User: The target is SdhE, an FAD assembly factor from Gammaproteobacteria, and the binder is a nanobody.

Target sequence: MSIRPEPSKLRWRCRRGTKELDTLTERYLDDHYAAASLAEQCAFAQLLELQDPELYKILTREHVPDDALVKSIVEKINQT

Starting nanobody: EVQLVESGGGLVQAGGSLRLSCVASGITDSLNFMAWYRQPPGNERDWVATIIGEFTTYADSVKGRFTVSRDNAKNTLYLQMNSLEPEDTATYYCWDYTRAIWGQGTLVTVSS

In silico complex, binder last:
Amino acid sequence: MSIRPEPSKLRWRCRRGTKELDTLTERYLDDHYAAASLAEQCAFAQLLELQDPELYKILTREHVPDDALVKSIVEKINQT
Amino acid sequence: EVQLVESGGGLVQAGGSLRLSCVASGITDSLNFMAWYRQPPGNERDWVATIIGEFTTYADSVKGRFTVSRDNAKNTLYLQMNSLEPEDTATYYCWDYTRAIWGQGTLVTVSS
Repeated sequence: MSIRPEPSKLRWRCRRGTKELDTLTERYLDDHYAAASLAEQCAFAQLLELQDPELYKILTREHVPDDALVKSIVEKINQT
Repeated sequence: EVQLVESGGGLVQAGGSLRLSCVASGITDSLNFMAWYRQPPGNERDWVATIIGEFTTYADSVKGRFTVSRDNAKNTLYLQMNSLEPEDTATYYCWDYTRAIWGQGTLVTVSS
């Protein structure tokens, strides 16, 4: 089973150098990560391993994989 | 009741290729968030590659040599391994992020 990713390490990976990606990923880390299940936490950490164009498509709902963990993260990131 | 079974491991010479398979049984959904890990003898399990929907990402040590793919009609995840080196020797496991289950592993031995 995966070890819970440390938030400080994830915050560094949220710094992608584009304003929108930084905002979206840091918002999830700030507002939702601590309360998420271990599975969702590991899923978020894995999303941060994607390249910026791919991550952008997912987080902005342009191309959301049909997976419950990914959908949950995208929904939380895009809460209005 | 969901099980992942890896196959395709074996003994191969350095520079050679192998294709691993991970067949899922008891699945009612697609294999949309899957990964390969490997455990070298006497070491911890290391991440190799992940597929999330149509997107893939790889550990630096395998980029350009390994390709992960999926055939949803067969409920099968693949790992194509090319240009194998002795340091690729390990038991390879597939992992399903969504269901939090591991396969039993398939041994790959790369001889010099």

Where does the nanobody sit?

Expert: It covers a partly helical surface around target Q46, with residues numbered sequentially along each chain rather than by an antibody scheme. All structures and outcomes here are computed, and none comes from an experiment.

Binder F33 in CDR1 rests on target A43, Q46, D67 and V70. Binder T50 in CDR2 and Y97 in CDR3 hydrogen-bond to Q46, while binder I52 and F55 reach toward the target loop carrying H63 and P65. Each variant mutates the binder and is compared with the parent, the best design so far.

User: What does Y58→F do?

Expert: The predicted effect is neutral, so the parent stays. Neither ring at this CDR2 position touches the target consistently, which may be why the hydroxyl is not missed. Elsewhere, binder W47 gains a hydrogen bond to target Q46, without evident benefit.

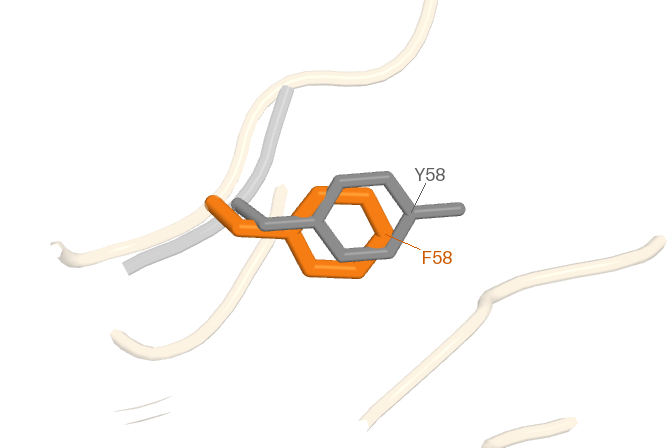
Y58→F has no target residue near enough to draw; close-ups show old side chains in gray, new ones in orange and target residues in blue. Only one of the repeated predictions is pictured each time, with dashes for its possible hydrogen bonds; the text follows the consensus of the predictions, so the two can differ.

User: And F33→M?

Expert: The predicted effect is negative. Methionine still touches target A43 and Q46 but loses D67 and V70. A broad, rigid ring seems to span this patch better than a thin, flexible chain.

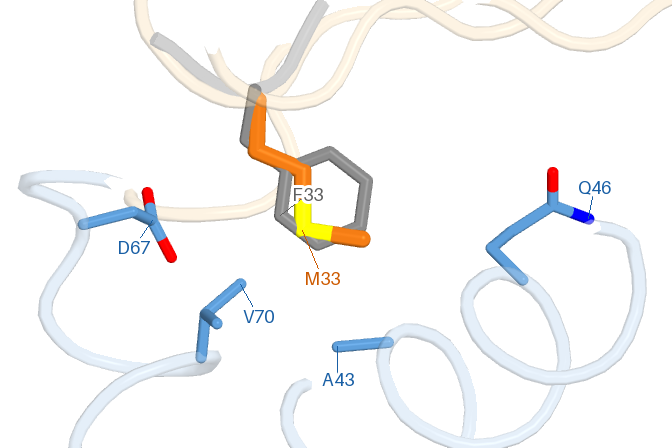
F33→M is shown with target A43, Q46, D67 and V70.

User: What about N32→F, F33→L and T56→I together?

Expert: Their predicted effect is strongly negative, and the nanobody has no reliable placement. The variant gives up both the F33 ring and binder N32's hydrogen bond to the backbone of target D66, whereas binder T56 only grazed the target. The individual costs cannot be separated.

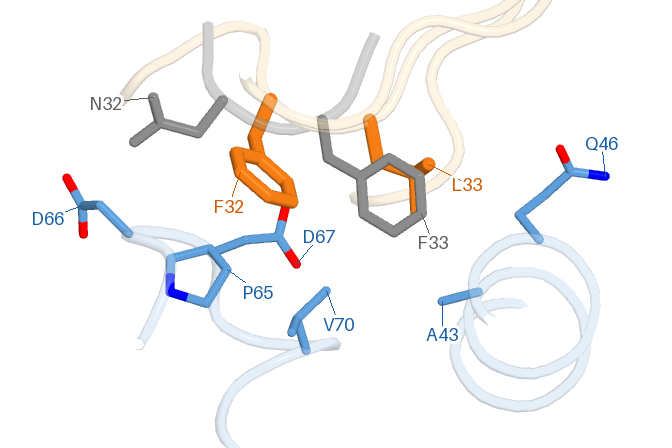
F33→L and N32→F appear with target A43, Q46, D66, D67 and V70.

User: How do T56→H, T57→Q and T98→R fare?

Expert: The predicted effect is sharply negative, leaving the binding mode uncertain. In the parent, binder T57 hydrogen-bonds to the backbone of target E49, and binder T98 to target D67. Longer side chains may not fit these close contacts, even though arginine complements aspartate in charge.

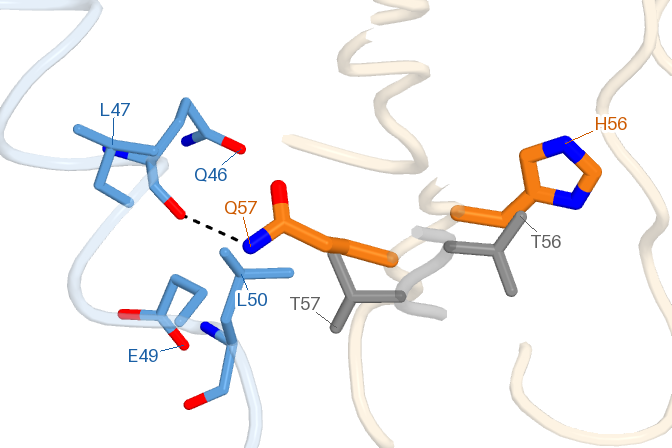
T57→Q and T56→H are drawn beside target Q46, L47, E49 and L50.

User: Suppose we combine F33→R, T50→K and Y97→F.

Expert: This has a large negative predicted effect, with no convincing complex. All three original residues touch target Q46. Crowding long, charged side chains around it could be costly, though no single mutation is isolated.

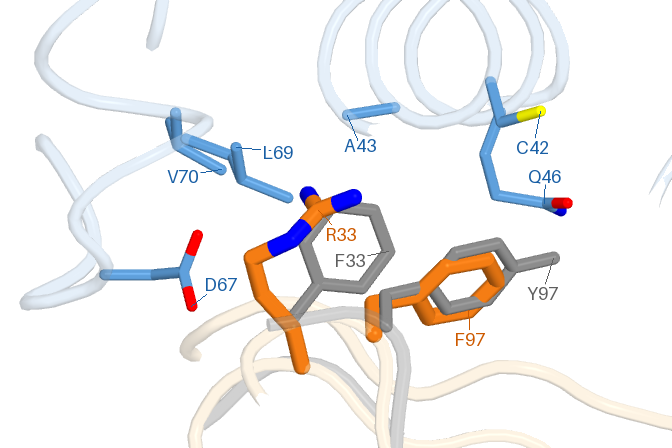
F33→R and Y97→F, laid onto the parent's pose, are shown with target C42, A43, Q46 and D67.

User: What happens with F33→A, G53→S and Y97→E?

Expert: The predicted effect is heavily negative, and no dependable arrangement emerges. Binder G53 only brushed target P65, but the rings at 33 and 97 covered the target helix from C42 to Q46. Removing both and adding a charge plausibly undermines that packing.

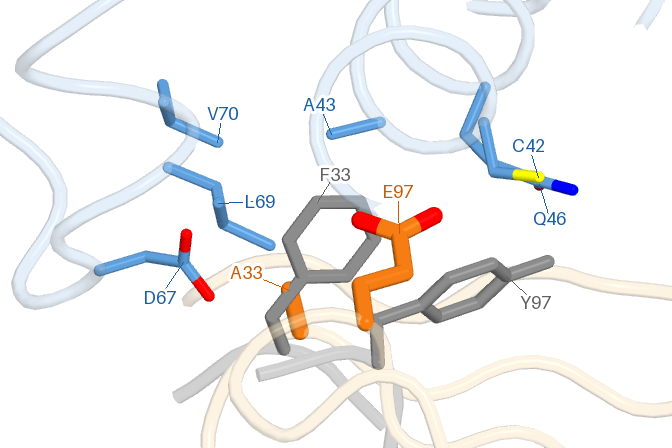
Y97→E and F33→A appear with target C42, A43, Q46 and V70.

User: And E54→R, F55→Y and Y97→R?

Expert: For these, the predicted effect is strongly negative, with the docking unresolved. Binder E54, which hydrogen-bonded to target H63, has its charge reversed, while binder 55 gains a hydroxyl and 97 trades its ring for a charge. Any of these could contribute.

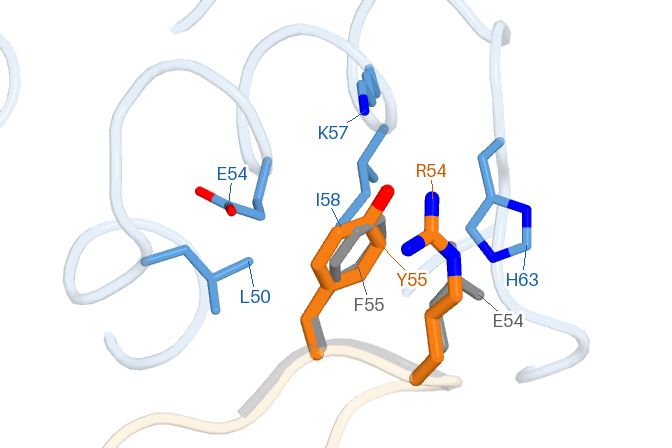
F55→Y and E54→R are shown near target E54, K57, I58 and H63.

User: What does F55→W do alone?

Expert: Its predicted effect is negative. Tryptophan keeps phenylalanine's contacts with target E54, I58 and H63 and adds target K57. The contacts do not explain the decline, but they show that touching more of the target need not help.

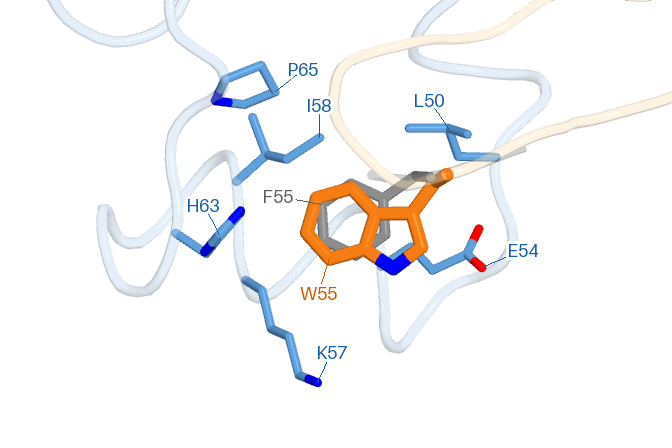
F55→W is drawn with target E54, K57, I58 and H63.

User: And T50→D?

Expert: One mutation is enough for a large negative predicted effect, and the nanobody has no trustworthy position. Binder T50 both packed against and hydrogen-bonded to target Q46. This spot probably needs a small, neutral polar group, since shielding a carboxylate from water is expensive.

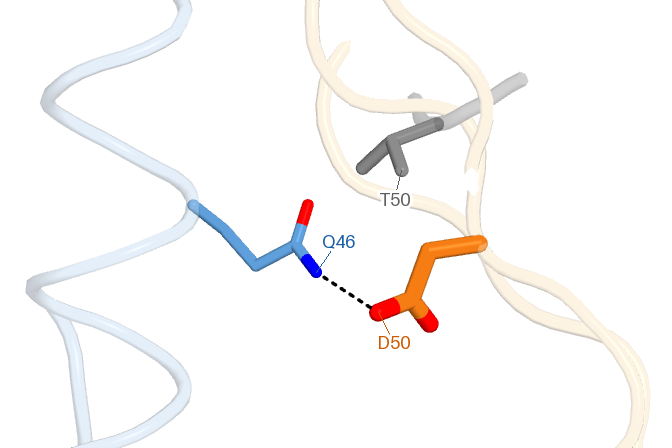
T50→D is shown beside target Q46.

User: How about T50→P, I52→L and T98→E?

Expert: The predicted effect is severely negative, with no credible placement. Proline lacks the hydroxyl that suited target Q46, and glutamate at binder 98 could repel target D67. Leucine also reshapes a side chain that touched target L47, L50 and P65, so the cause stays open.

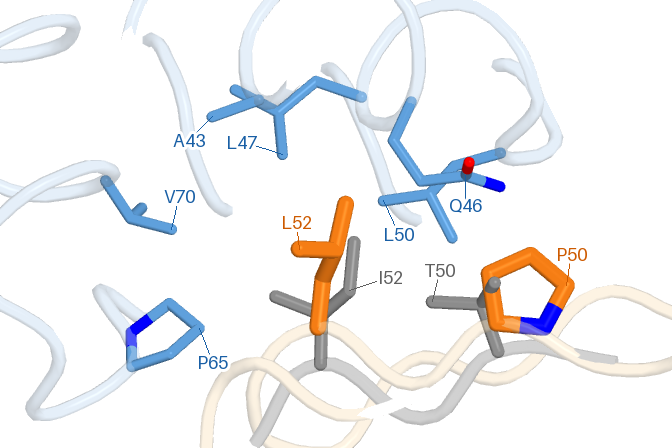
I52→L and T50→P, laid onto the parent's pose, appear with target Q46, L47, L50 and P65.

User: What comes of I52→L, F55→L and T98→S?

Expert: A negative effect is predicted. Binder L52 keeps target P65 but exchanges L47 and L50 for V70, and binder L55 retains only target E54. Serine preserves the hydrogen bond to target D67. However, binder E54 and T57 lose their bonds to target H63 and E49, suggesting a looser CDR2.

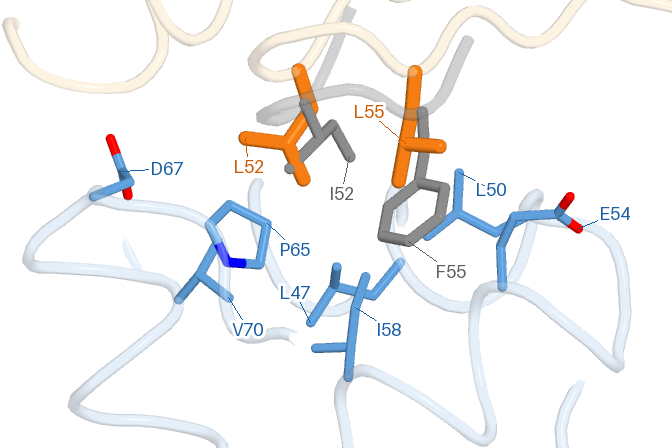
I52→L and F55→L are drawn with target L47, L50, E54, I58, P65 and V70.

User: And I52→L with E54→D and Y97→N?

Expert: The predicted effect of this set is negative. Binder L52 again lies on target P65 and V70. The shorter D54 loses target H63, and N97 touches target A43 instead of C42 and Q46. Binder Y37 gains a hydrogen bond to Q46, and binder W95 and W102 reach target I3, apparently without making up the difference.

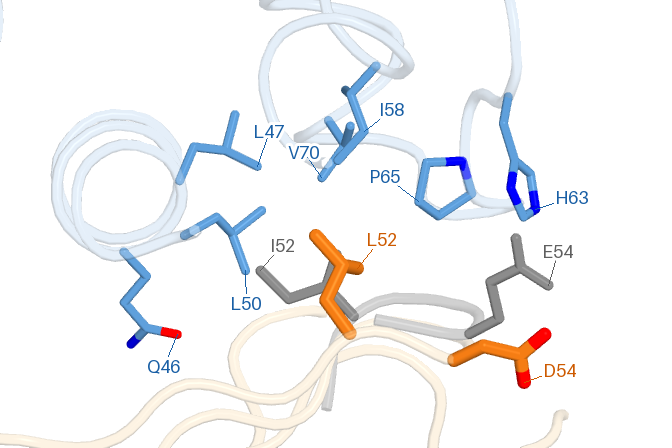
I52→L and E54→D appear with target L47, L50, H63, P65 and V70.

User: What about F55→L, T57→Y and A100→L?

Expert: The predicted effect is positive, and this variant becomes the parent. The nanobody shifts, with binder Y57 lying across target L50, E54, I58 and P65, and binder L55 against H63 and P65. In CDR3, L100 reaches target L38 and A39, where alanine made no lasting contact.

Binder N32 and W47 gain hydrogen bonds to target D67 and Q46 respectively. Binder I52 leaves target L47 and L50, and binder E54 loses its bond to H63. Wider hydrophobic coverage may outweigh these losses, but the credit belongs to the set.

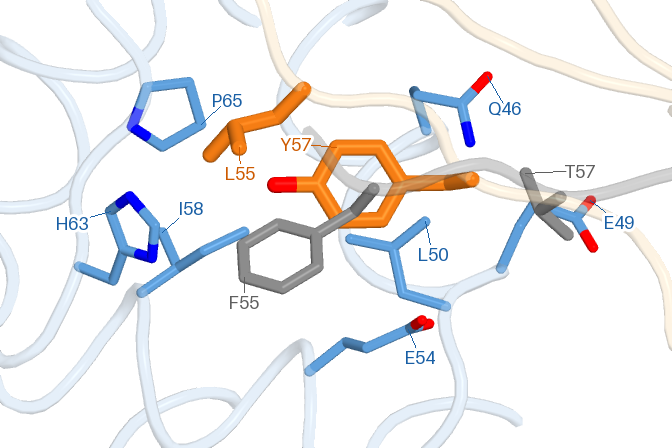
T57→Y and F55→L are shown with target L50, E54, I58, H63 and P65.

User: On that parent, what does Y97→F do?

Expert: It has a positive predicted effect and is carried forward. The ring still lies against target C42, A43 and Q46, losing only its hydrogen bond to Q46. That bond is dispensable here, perhaps because it does not repay the cost of taking the hydroxyl out of water.

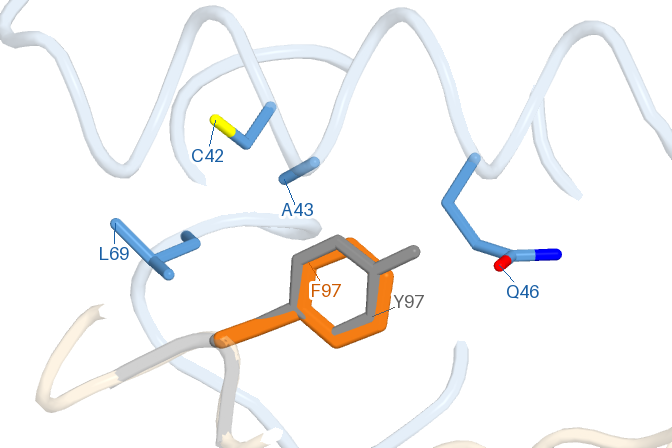
Y97→F is drawn with target C42, A43, Q46 and L69.

User: How do N32→K, T98→I and L100→W compare?

Expert: Here the predicted effect is strongly negative, and the complex is poorly defined. Binder N32 hydrogen-bonded to target D67 and the D66 backbone, a geometry lysine may not reproduce. Tryptophan could crowd target L38, A39 and C42, while binder T98 was by now only skimming the target. None is tested alone.

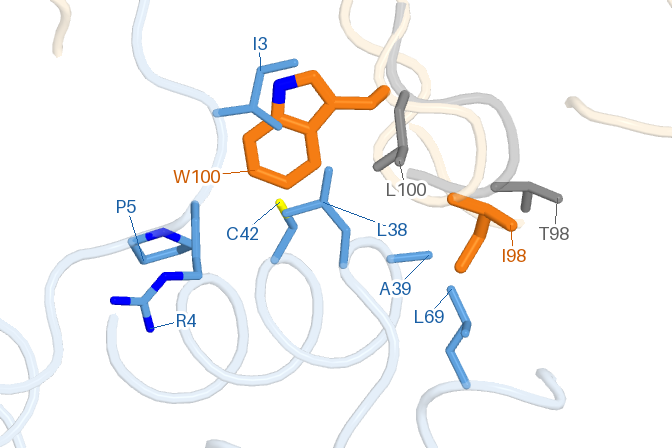
L100→W and T98→I, laid onto the parent's pose, appear with target L38, A39, C42 and L69.

User: And L55→I, Y57→V and Y58→M?

Expert: The predicted effect is negative by a wide margin. Binder V57 keeps only target L50 from the tyrosine's broad footprint, and I55 moves from target H63 and P65 to E54 and I58. Binder M58 loses a backbone hydrogen bond to target Q51, and binder N32 its bond to D67. Binder W102 picks up target M1, but the thinner CDR2 packing probably matters more.

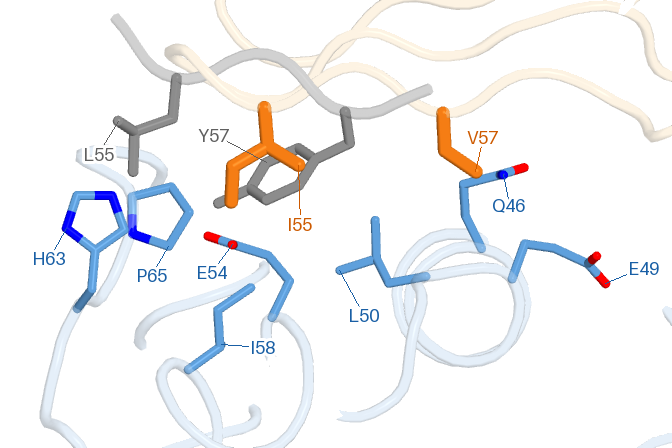
L55→I and Y57→V are shown with target L50, E54, I58, H63 and P65.

User: What about Y58→F, F97→T and L100→T?

Expert: Together they give a positive predicted effect, making this the new parent. Binder F58 keeps the backbone bond to target Q51, which needs no side-chain hydroxyl. T97 holds target C42 and A43 but releases Q46, and T100 still touches target L38, A39 and C42.

Binder W95 now packs against C42 and binder Y37 hydrogen-bonds to target E49, while binder W47 stops packing on Q46. Smaller CDR3 residues may let their neighbours settle closer, though the mutations are not separated.

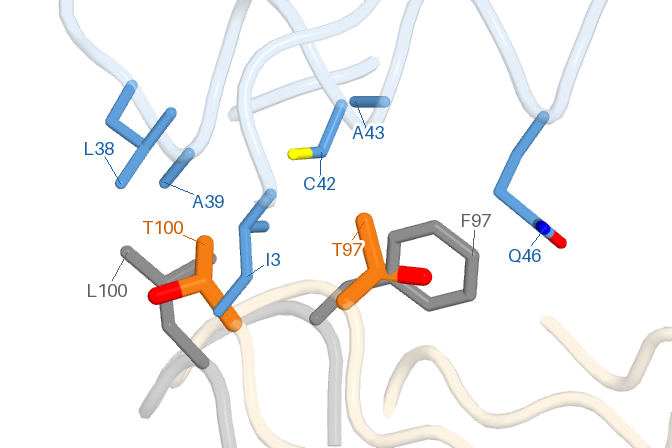
F97→T and L100→T appear with target L38, A39, C42, A43 and Q46.

User: Which design is best overall?

Expert: That variant, which differs from the start by F55→L, T57→Y, Y58→F, Y97→T and A100→T. The overall predicted effect is strongly positive, and its interface is modelled with confidence.

Final nanobody: EVQLVESGGGLVQAGGSLRLSCVASGITDSLNFMAWYRQPPGNERDWVATIIGELTYFADSVKGRFTVSRDNAKNTLYLQMNSLEPEDTATYYCWDTTRTIWGQGTLVTVSS

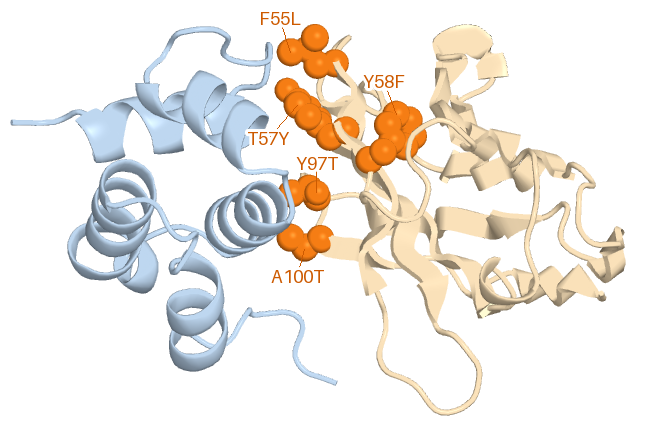
The whole final complex shows the target in pale blue, the binder in pale orange and the side chains that differ from the start as orange spheres.

User: What does this target want from a binder?

Expert: The predictions favor an aromatic ring at binder 33, spanning target A43 to V70, and a small neutral hydrogen-bonding residue at binder 50 for target Q46. Single mutations support both. In the final model, framework Y37 also bonds to Q46 and E49, and binder N32 to D66 and D67.

With evidence mostly from combinations, they favor I52, L55 and a broad ring at 57 over the target surface formed by L50, I58, P65 and V70. Along the target helix from L38 to A43, uncharged residues suit binder 97 and 100, and threonine suffices beside binder W95.

The predictions argue against methionine at binder 33, aspartate at 50 and tryptophan at 55. Every variant placing a charge at 33, 50, 97 or 98 also fares much worse, although most carry other mutations. Close, uncharged packing with a few well-placed hydrogen bonds appears to count for more than extra bulk.